# Shaping a Helical Minibinder to a bAvd-like Protein

The target is a bAvd-like domain-containing protein from Chroococcales, or possibly one domain of it: MLGNLIIKELYNLLDQLITAQYAKNKLSYLEPLNGRLQVMRYQTRLLFDFGLVSQKRYQYASQLINEIGRELGGWIKSQQGKKGQK

The starting design is a 92-residue minibinder: MAAIERLLGILKKLAKLLKVFISSIKEHFKRIRKKKNGGDGEVEAEEEESEVEFLENLYAPFGALLRPLAREMRERERRRRRRRARRRRRRD

Modelled complex:
């Protein structure tokens, strides 16, 4: 059950990112995704606490989520710069 | 930089993340199966098979969504290379 929830979150993130790629107003799709990433961090920690993921895999998954957050933040910042100029 | 490059980077990391979670859940079910040691494992095996099938069904659509996007990005790169090649040929 918990594993199904985090995989569903991954698919939702993918869906919203692809939608943002083709949207005129990308920020409306991108900005909420910071919250979804925080949910995924929590779900990943629960997988570790319940023994469903090893410590090594938990650390790797956490690193990947952090890297996604940095790239997402950069994309959001780039779009905010365009909005601010106009 | 270009939004496409950021998207591809994020998608690669999502694919790695999905692989980690699916592998961990499969290993969890393998541990349950070994703990039983057969005997009365028919019900457990059916439940394990259902859980594995569910996970595989979640993974497959991810690849189907990524494949067309990656193809489009490779096509855009080929168009850029053709433009550069035409410029160099004119100069040479």
């Amino acid at each position: 059950m918990l594993g199904n929830l985090i995989i569903k979150e991954l698919y939702n993130l993918l869906d919203q990112l692809i939608t943002a790629q083709y949207a005129k107003n990308k920020l409306s799709y991108l900005e909420p995704l910071n919250g979804r990433l925080q949910v995924m961090r929590y779900q990943t920690r629960l997988l570790f606490d319940f023994g469903l993921v090893s410590q090594k895999r938990y650390q790797y998954a956490s690193q990947l989520i952090n890297e996604i957050g940095r790239e997402l933040g950069g994309w959001i910042k780039s779009q905010q710069g365009k909005k601010g100029q106009k | 930089m270009a939004a496409i490059e950021r998207l591809l980077g994020i998608l690669k990391k999502l694919a790695k993340l999905l692989k980690v979670f699916i592998s961990s859940i499969k290993e969890h079910f393998k541990r349950i199966r070994k703990k039983k040691n057969g005997g009365d494992g028919e019900v457990e095996a059916e439940e394990e098979e259902s859980e594995v099938e569910f996970l595989e069904n979640l993974y497959a659509p991810f690849g189907a969504l990524l494949r067309p996007l990656a193809r489009e990005m490779r096509e855009r790169e080929r168009r850029r290379r053709r433009r550069r090649a035409r410029r160099r040929r004119r100069r040479d």

The site is largely helical. The binder's first helix follows a hydrophobic strip from target Trp75, past Ile68 and Leu10, to Leu47 and Val53, bordered by the charged Glu71 and Arg57. Its second helix lies against target Ile7, Tyr11 and Leu14.

All structures and outcomes are computed rather than measured, with each change judged by how a predictive model rates the interface. Every mutation is in the binder, and each mutant is compared with the best design so far, called the parent sequence.

## The binder's C-terminus

The first mutant changes arginine 89 to glutamate and aspartate 92 to asparagine. Neither original residue has a lasting contact with the target. Predicted affinity is essentially unchanged, and the parent sequence is kept. The replacements also stay off the interface, which probably explains why their charge matters little.

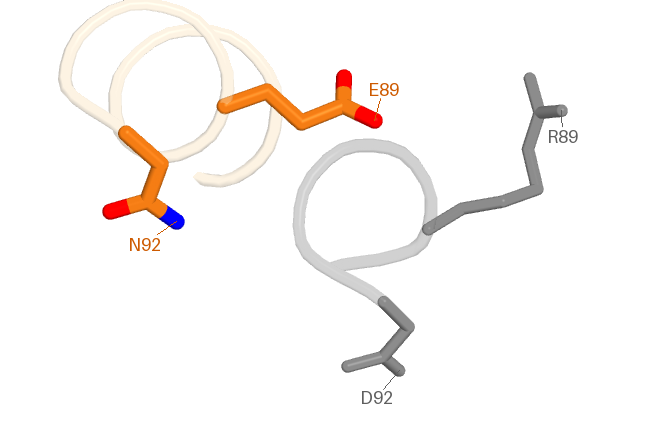
Arginine 89 to glutamate and aspartate 92 to asparagine, with old side chains gray and new ones orange; target residues, otherwise blue, are too distant to appear. Here and below, any dashes link polar atoms that lie close in one sampled model; a bond that most other predictions lack is treated as absent in the text.

## The hydrophobic strip and its borders

Alanine 3 to proline, leucine 17 to methionine and phenylalanine 21 to glutamate come next. Ala3 touches target Trp75; Leu17 sits among target Leu10, Ala61, Leu64 and Ile65; and Phe21 meets target Ile6, Leu10, Thr44, Leu47 and Ala61. By the model, this mutant is less likely to bind, and it is dropped. It cannot be placed reliably, but burying a carboxylate in the ring's mostly nonpolar surroundings is a plausible cost.

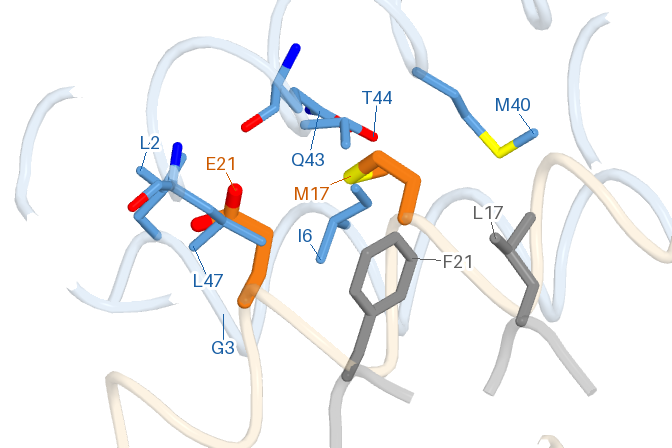
Phenylalanine 21 to glutamate and leucine 17 to methionine, overlaid on the parent pose near target Ile6, Thr44 and Leu47.

Another mutant combines valine 20 to phenylalanine, phenylalanine 21 to tryptophan, phenylalanine 54 to leucine and phenylalanine 62 to tyrosine. Beside Phe21, Val20 rests against target Arg57 and Tyr60, while Phe54 meets target Asn4 and Phe62 meets target Tyr11 and Leu14. The combination is predicted to weaken binding and is discarded. No dependable pose emerges, so crowding by the larger rings at 20 and 21 is only a possibility.

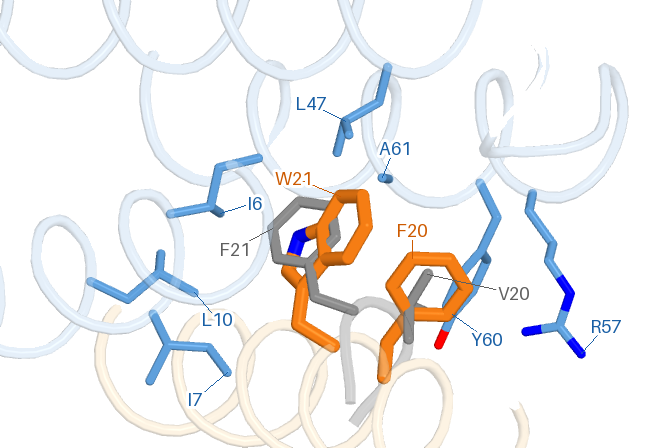
Phenylalanine 21 to tryptophan and valine 20 to phenylalanine, with target Leu10, Leu47, Arg57 and Tyr60.

Leucine 17 to methionine, phenylalanine 21 to asparagine and phenylalanine 62 to tyrosine alter side chains that cover target Leu10, Leu47 and Leu14. Predicted affinity decreases, and the parent sequence stands. The new contacts are uncertain. Charged, larger and small polar replacements for Phe21 have now all accompanied losses, suggesting that both its size and its hydrophobicity suit the site, although it is never changed alone.

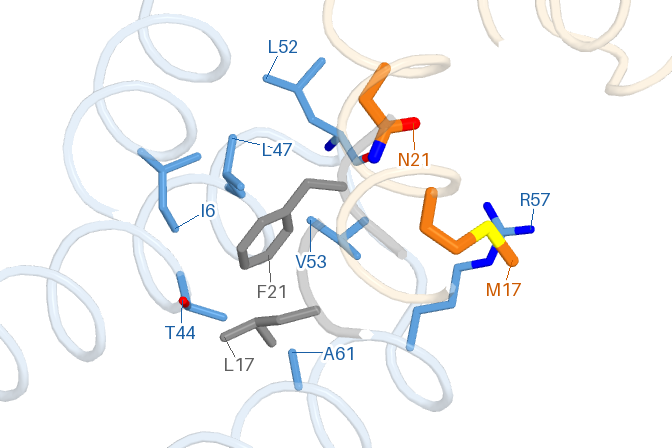
Phenylalanine 21 to asparagine and leucine 17 to methionine, overlaid on the parent pose near target Ile6, Leu47 and Ala61.

Glutamate 51 to glutamine and aspartate 92 to asparagine neutralize acids that have no stable target partner. The prediction comes out level, so neither is adopted here. Gln51 only grazes target Met1 and Asn4, apparently too lightly to matter.

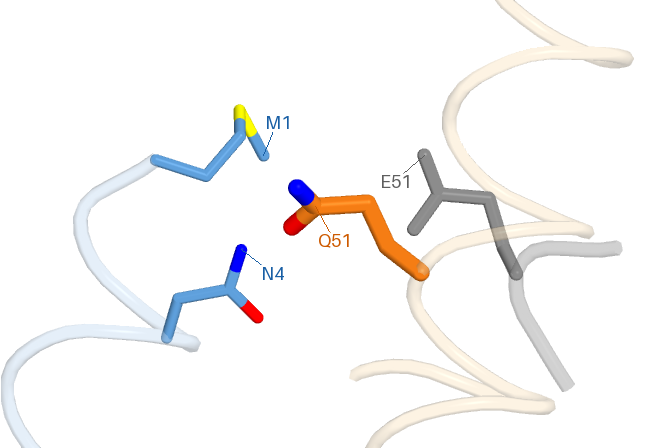
Glutamate 51 to glutamine, beside target Met1 and Asn4.

The next mutant changes arginine 6 to proline, leucine 17 to arginine, leucine 58 to proline and leucine 65 to glutamine. Arg6 lies on target Gly74 and Trp75, Leu17 in the strip, Leu58 against target Ile7 and Tyr11, and Leu65 on target Leu14. It comes out far behind in the prediction and is set aside. The model finds no convincing arrangement; the prolines may disrupt both helices, and arginine would bring charge into a nonpolar pocket.

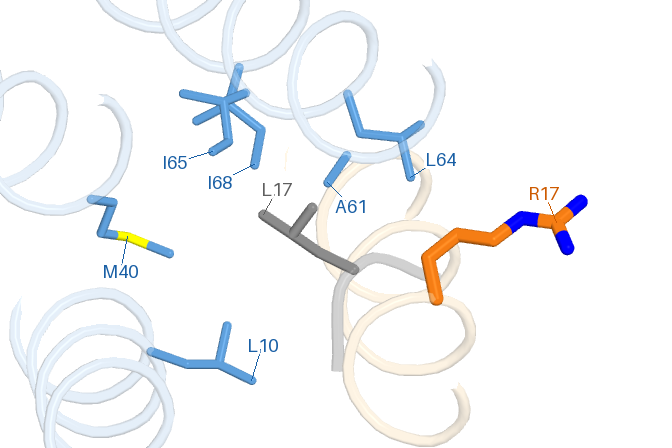
Leucine 17 to arginine, among target Leu10, Ala61, Leu64 and Ile65.

Leucine 17 to arginine is then paired with proline 61 to glycine, where the proline only brushes target Tyr11. Predicted affinity falls sharply, leaving the parent sequence in place. The pose is again unresolved. Arg17 is common to both large losses, so buried charge is the likely problem, though glycine may also loosen the second helix.

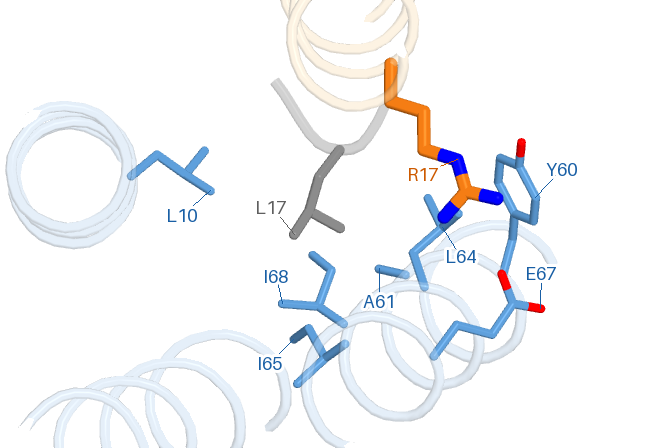
Leucine 17 to arginine, overlaid on the parent pose near target Leu10, Leu64 and Ile68.

## Around target Trp75

Arginine 6 to tyrosine is combined with arginine 90 to aspartate and aspartate 92 to asparagine. Of the old residues, only Arg6 holds a contact, at target Gly74 and Trp75. The mutant is more likely to bind, by the model, and becomes the parent sequence. Tyr6 keeps those neighbors and adds a hydrogen bond to the backbone of target Gly74. A ring bearing a hydroxyl suits an aromatic surface beside accessible backbone, making Tyr6 the probable contributor, though it is not tested alone.

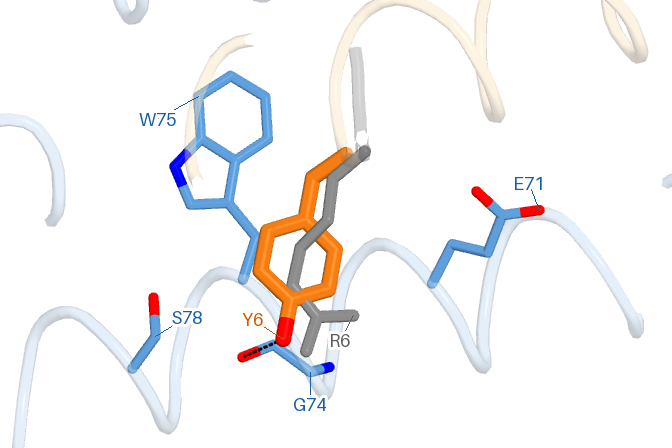
Arginine 6 to tyrosine, with target Glu71, Gly74, Trp75 and Ser78.

Alanine 3 to serine, glutamate 51 to glutamine, leucine 58 to methionine and proline 68 to asparagine follow. Ala3 touches target Trp75 and Leu58 meets target Ile7 and Tyr11; the others lack stable partners. Predicted affinity increases, and all four mutations are carried forward. Ser3 hydrogen-bonds to target Trp75 and Gln79 and reaches target Lys26, while Met58 adds packing against target Tyr11. Either could help, as could removing a proline from the second helix.

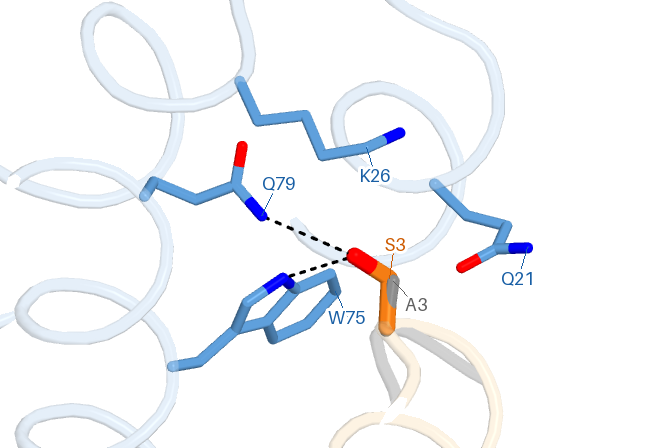
Alanine 3 to serine, with target Gln21, Lys26, Trp75 and Gln79.

Serine 3 to tyrosine and leucine 14 to valine replace that hydrogen-bonding serine and a leucine touching target Leu13 and Ile68. The pair comes out behind in the prediction and is not kept. Tyr3 still touches target Trp75 but loses the serine's hydrogen bonds, and binder Tyr6 loses its own. Val14 meets only target Leu10. A poorer fit at either position could explain the result.

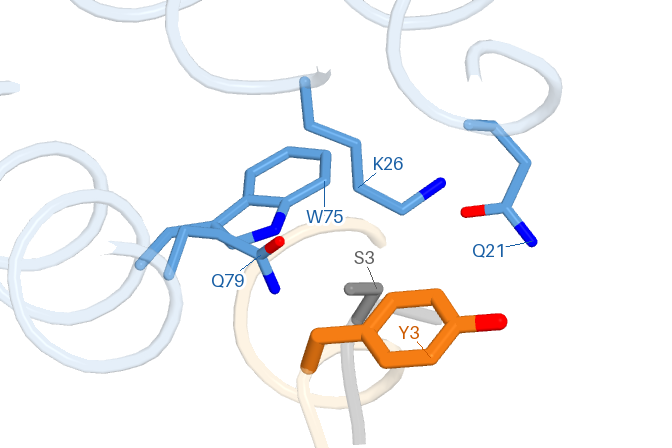
Serine 3 to tyrosine, with target Gln21, Lys26, Trp75 and Gln79.

## The flanks at target Tyr60 and Leu14

The next mutations are valine 20 to tyrosine, phenylalanine 62 to valine and leucine 69 to alanine. Val20 adjoins target Arg57 and Tyr60, Phe62 covers target Leu14, and Leu69 skims target Ile18 and Tyr22. Together they are predicted to weaken binding and are dropped. Tyr20 gains no partners, Val62 touches target Tyr11 and Leu14, and Ala69 disengages. Binder Leu18, Phe21 and His28 each lose contact with part of the site, suggesting a less snugly seated first helix.

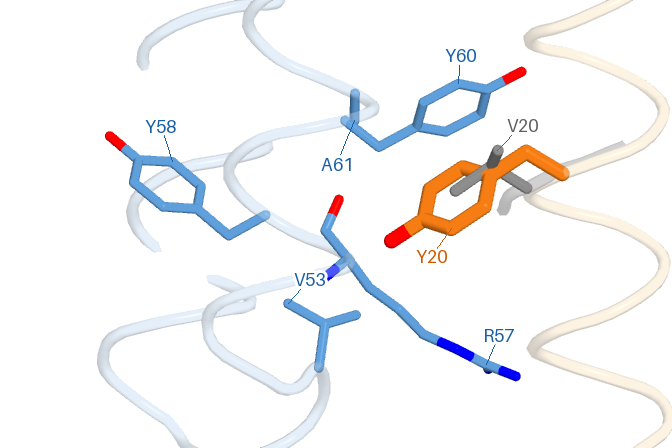
Valine 20 to tyrosine, near target Val53, Arg57 and Tyr60.

Leucine 11 to lysine and valine 20 to leucine affect the same flanks, since Leu11 rests on target Leu14. Predicted binding holds about steady, and the parent sequence is retained. Lys11 makes only glancing contact there, but Leu20 extends to target Ala61 and Phe62 regains target Tyr11. Gains and losses may cancel.

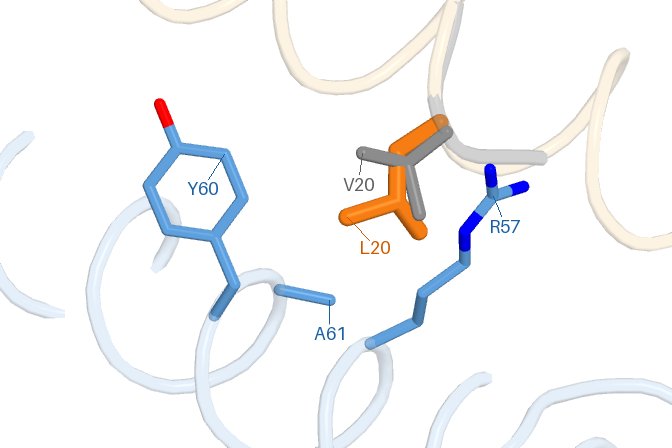
Valine 20 to leucine, beside target Arg57, Tyr60 and Ala61.

## Along the binder's first helix

Leucine 18 to isoleucine comes with isoleucine 25 to phenylalanine. In the parent sequence, Leu18 touches target Ile7, Leu10 and Tyr11, and Ile25 only target Gly3. Predicted affinity increases greatly, and both mutations are adopted. Phe25 spans target Gly3 and Leu47, whereas Ile18 just brushes target Leu10. On the second helix, Gln51 now reaches target Gly3 and Ile7, and Met58 reaches target Leu10. The ring plausibly fills space left by glycine's missing side chain, while Ile18 may let the helices settle differently.

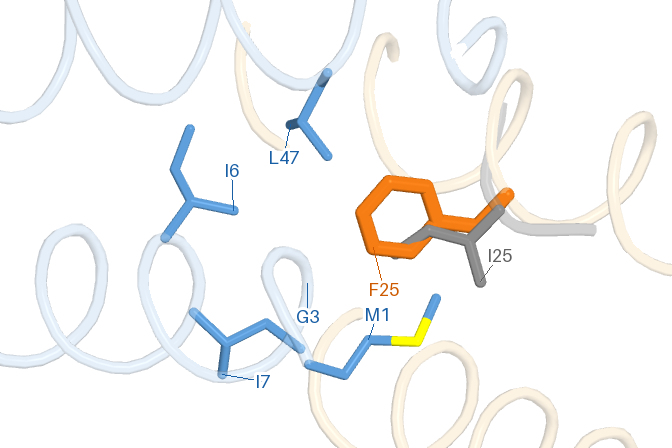
Isoleucine 25 to phenylalanine, with target Gly3, Ile6, Ile7 and Leu47.

Isoleucine 10 to valine is tried with serine 24 to phenylalanine. Ile10 nestles among target Leu17, Ile68, Glu71, Leu72 and Trp75, and Ser24 touches target Val53. The model finds this mutant less likely to bind, so it is discarded. Val10 retains only target Leu17 and Glu71. Phe24 gains target Leu47, but Phe21 loses target Thr44. An underfilled pocket and crowding near Phe21 are both reasonable explanations.

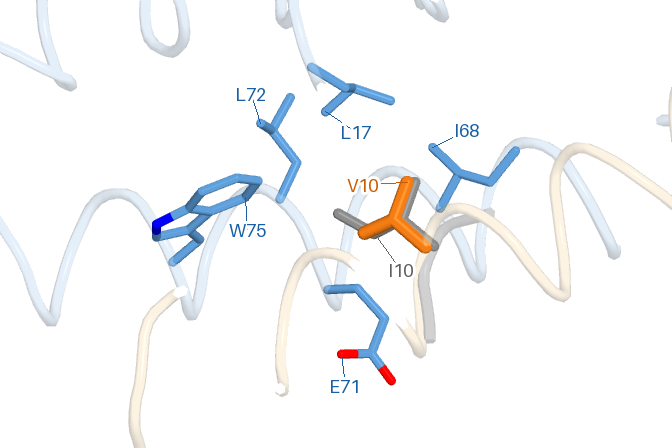
Isoleucine 10 to valine, among target Leu17, Ile68, Glu71, Leu72 and Trp75.

Another mutant joins isoleucine 4 to leucine, glycine 9 to alanine, leucine 14 to valine and phenylalanine 62 to threonine. Ile4 meets target Gln21, Gly9 grazes target Glu71, Leu14 touches target Leu13 and Leu14, and Phe62 shares the latter. The set is predicted to weaken binding greatly and is rejected. Leu4 loses a backbone hydrogen bond, Val14 shifts toward target Leu10, and Thr62 trades nonpolar contact for a hydrogen bond to target Tyr11. Ala9 presses against target Glu71, which loses its salt bridge to binder Lys13. Several disruptions probably add up.

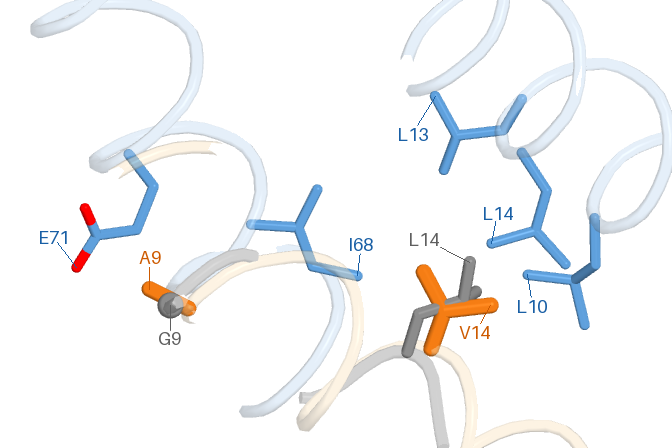
Leucine 14 to valine and glycine 9 to alanine, with target Leu10, Leu13, Leu14 and Glu71.

Glutamate 27 to aspartate is paired with glutamate 48 to leucine. Glu27 forms a salt bridge with target Arg57, while Glu48 has no lasting partner. The mutant comes out ahead in the prediction and is kept. Asp27 preserves the bridge, the backbone of binder Ser23 gains a hydrogen bond to the same arginine, and Leu48 lightly touches target Leu52. The shorter acid may draw the arginine toward the helix, but the two mutations' effects cannot be separated.

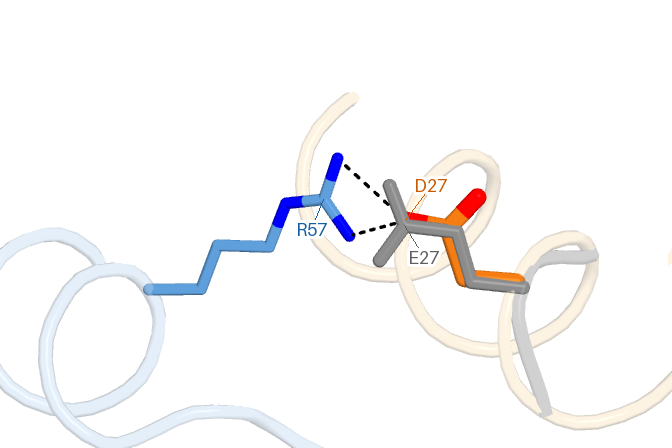
Glutamate 27 to aspartate, beside target Arg57.

## The interface as a whole

This mutant is the best design overall, far ahead of the start in the prediction: MASIEYLLGILKKLAKLIKVFISSFKDHFKRIRKKKNGGDGEVEAEELESQVEFLENMYAPFGALLRNLAREMRERERRRRRRRARRRRDRN

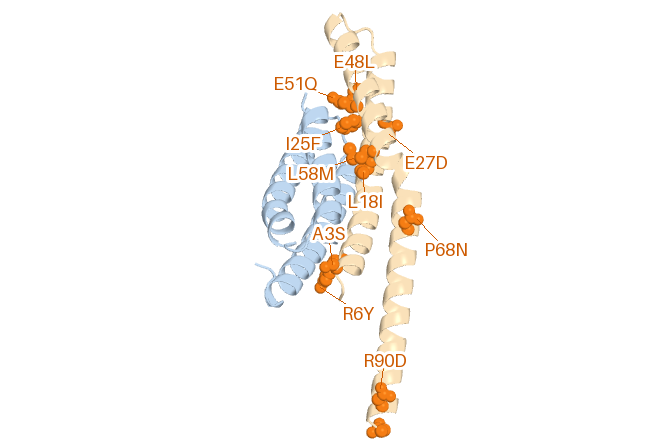
The final complex, with the target pale blue, the binder pale orange and side chains that differ from the start as orange spheres.

The predictions favor a first helix with a continuous hydrophobic face. Binder Ile10, Leu14 and Leu17 supply aliphatic side chains large enough to fill the strip, and Phe21 and Phe25 supply rings near target Leu47. On the second helix, nonpolar Met58 and Phe62 cover target Leu10, Tyr11 and Leu14.

At the edges, the model prefers matched polar groups: a small hydroxyl at binder position 3 for target Trp75 and Gln79, tyrosine at 6 for the backbone of target Gly74, lysine at 13 for target Glu71, and aspartate at 27 for target Arg57.

Because the mutations come in groups, each positional lesson is an inference. The predictions argue most strongly against arginine at binder position 17. They also discourage replacing Phe21 or Phe62, shortening Ile10 or Leu14 to valine, placing bulky rings at 3, 20 or 24, and introducing prolines where the helices meet the target.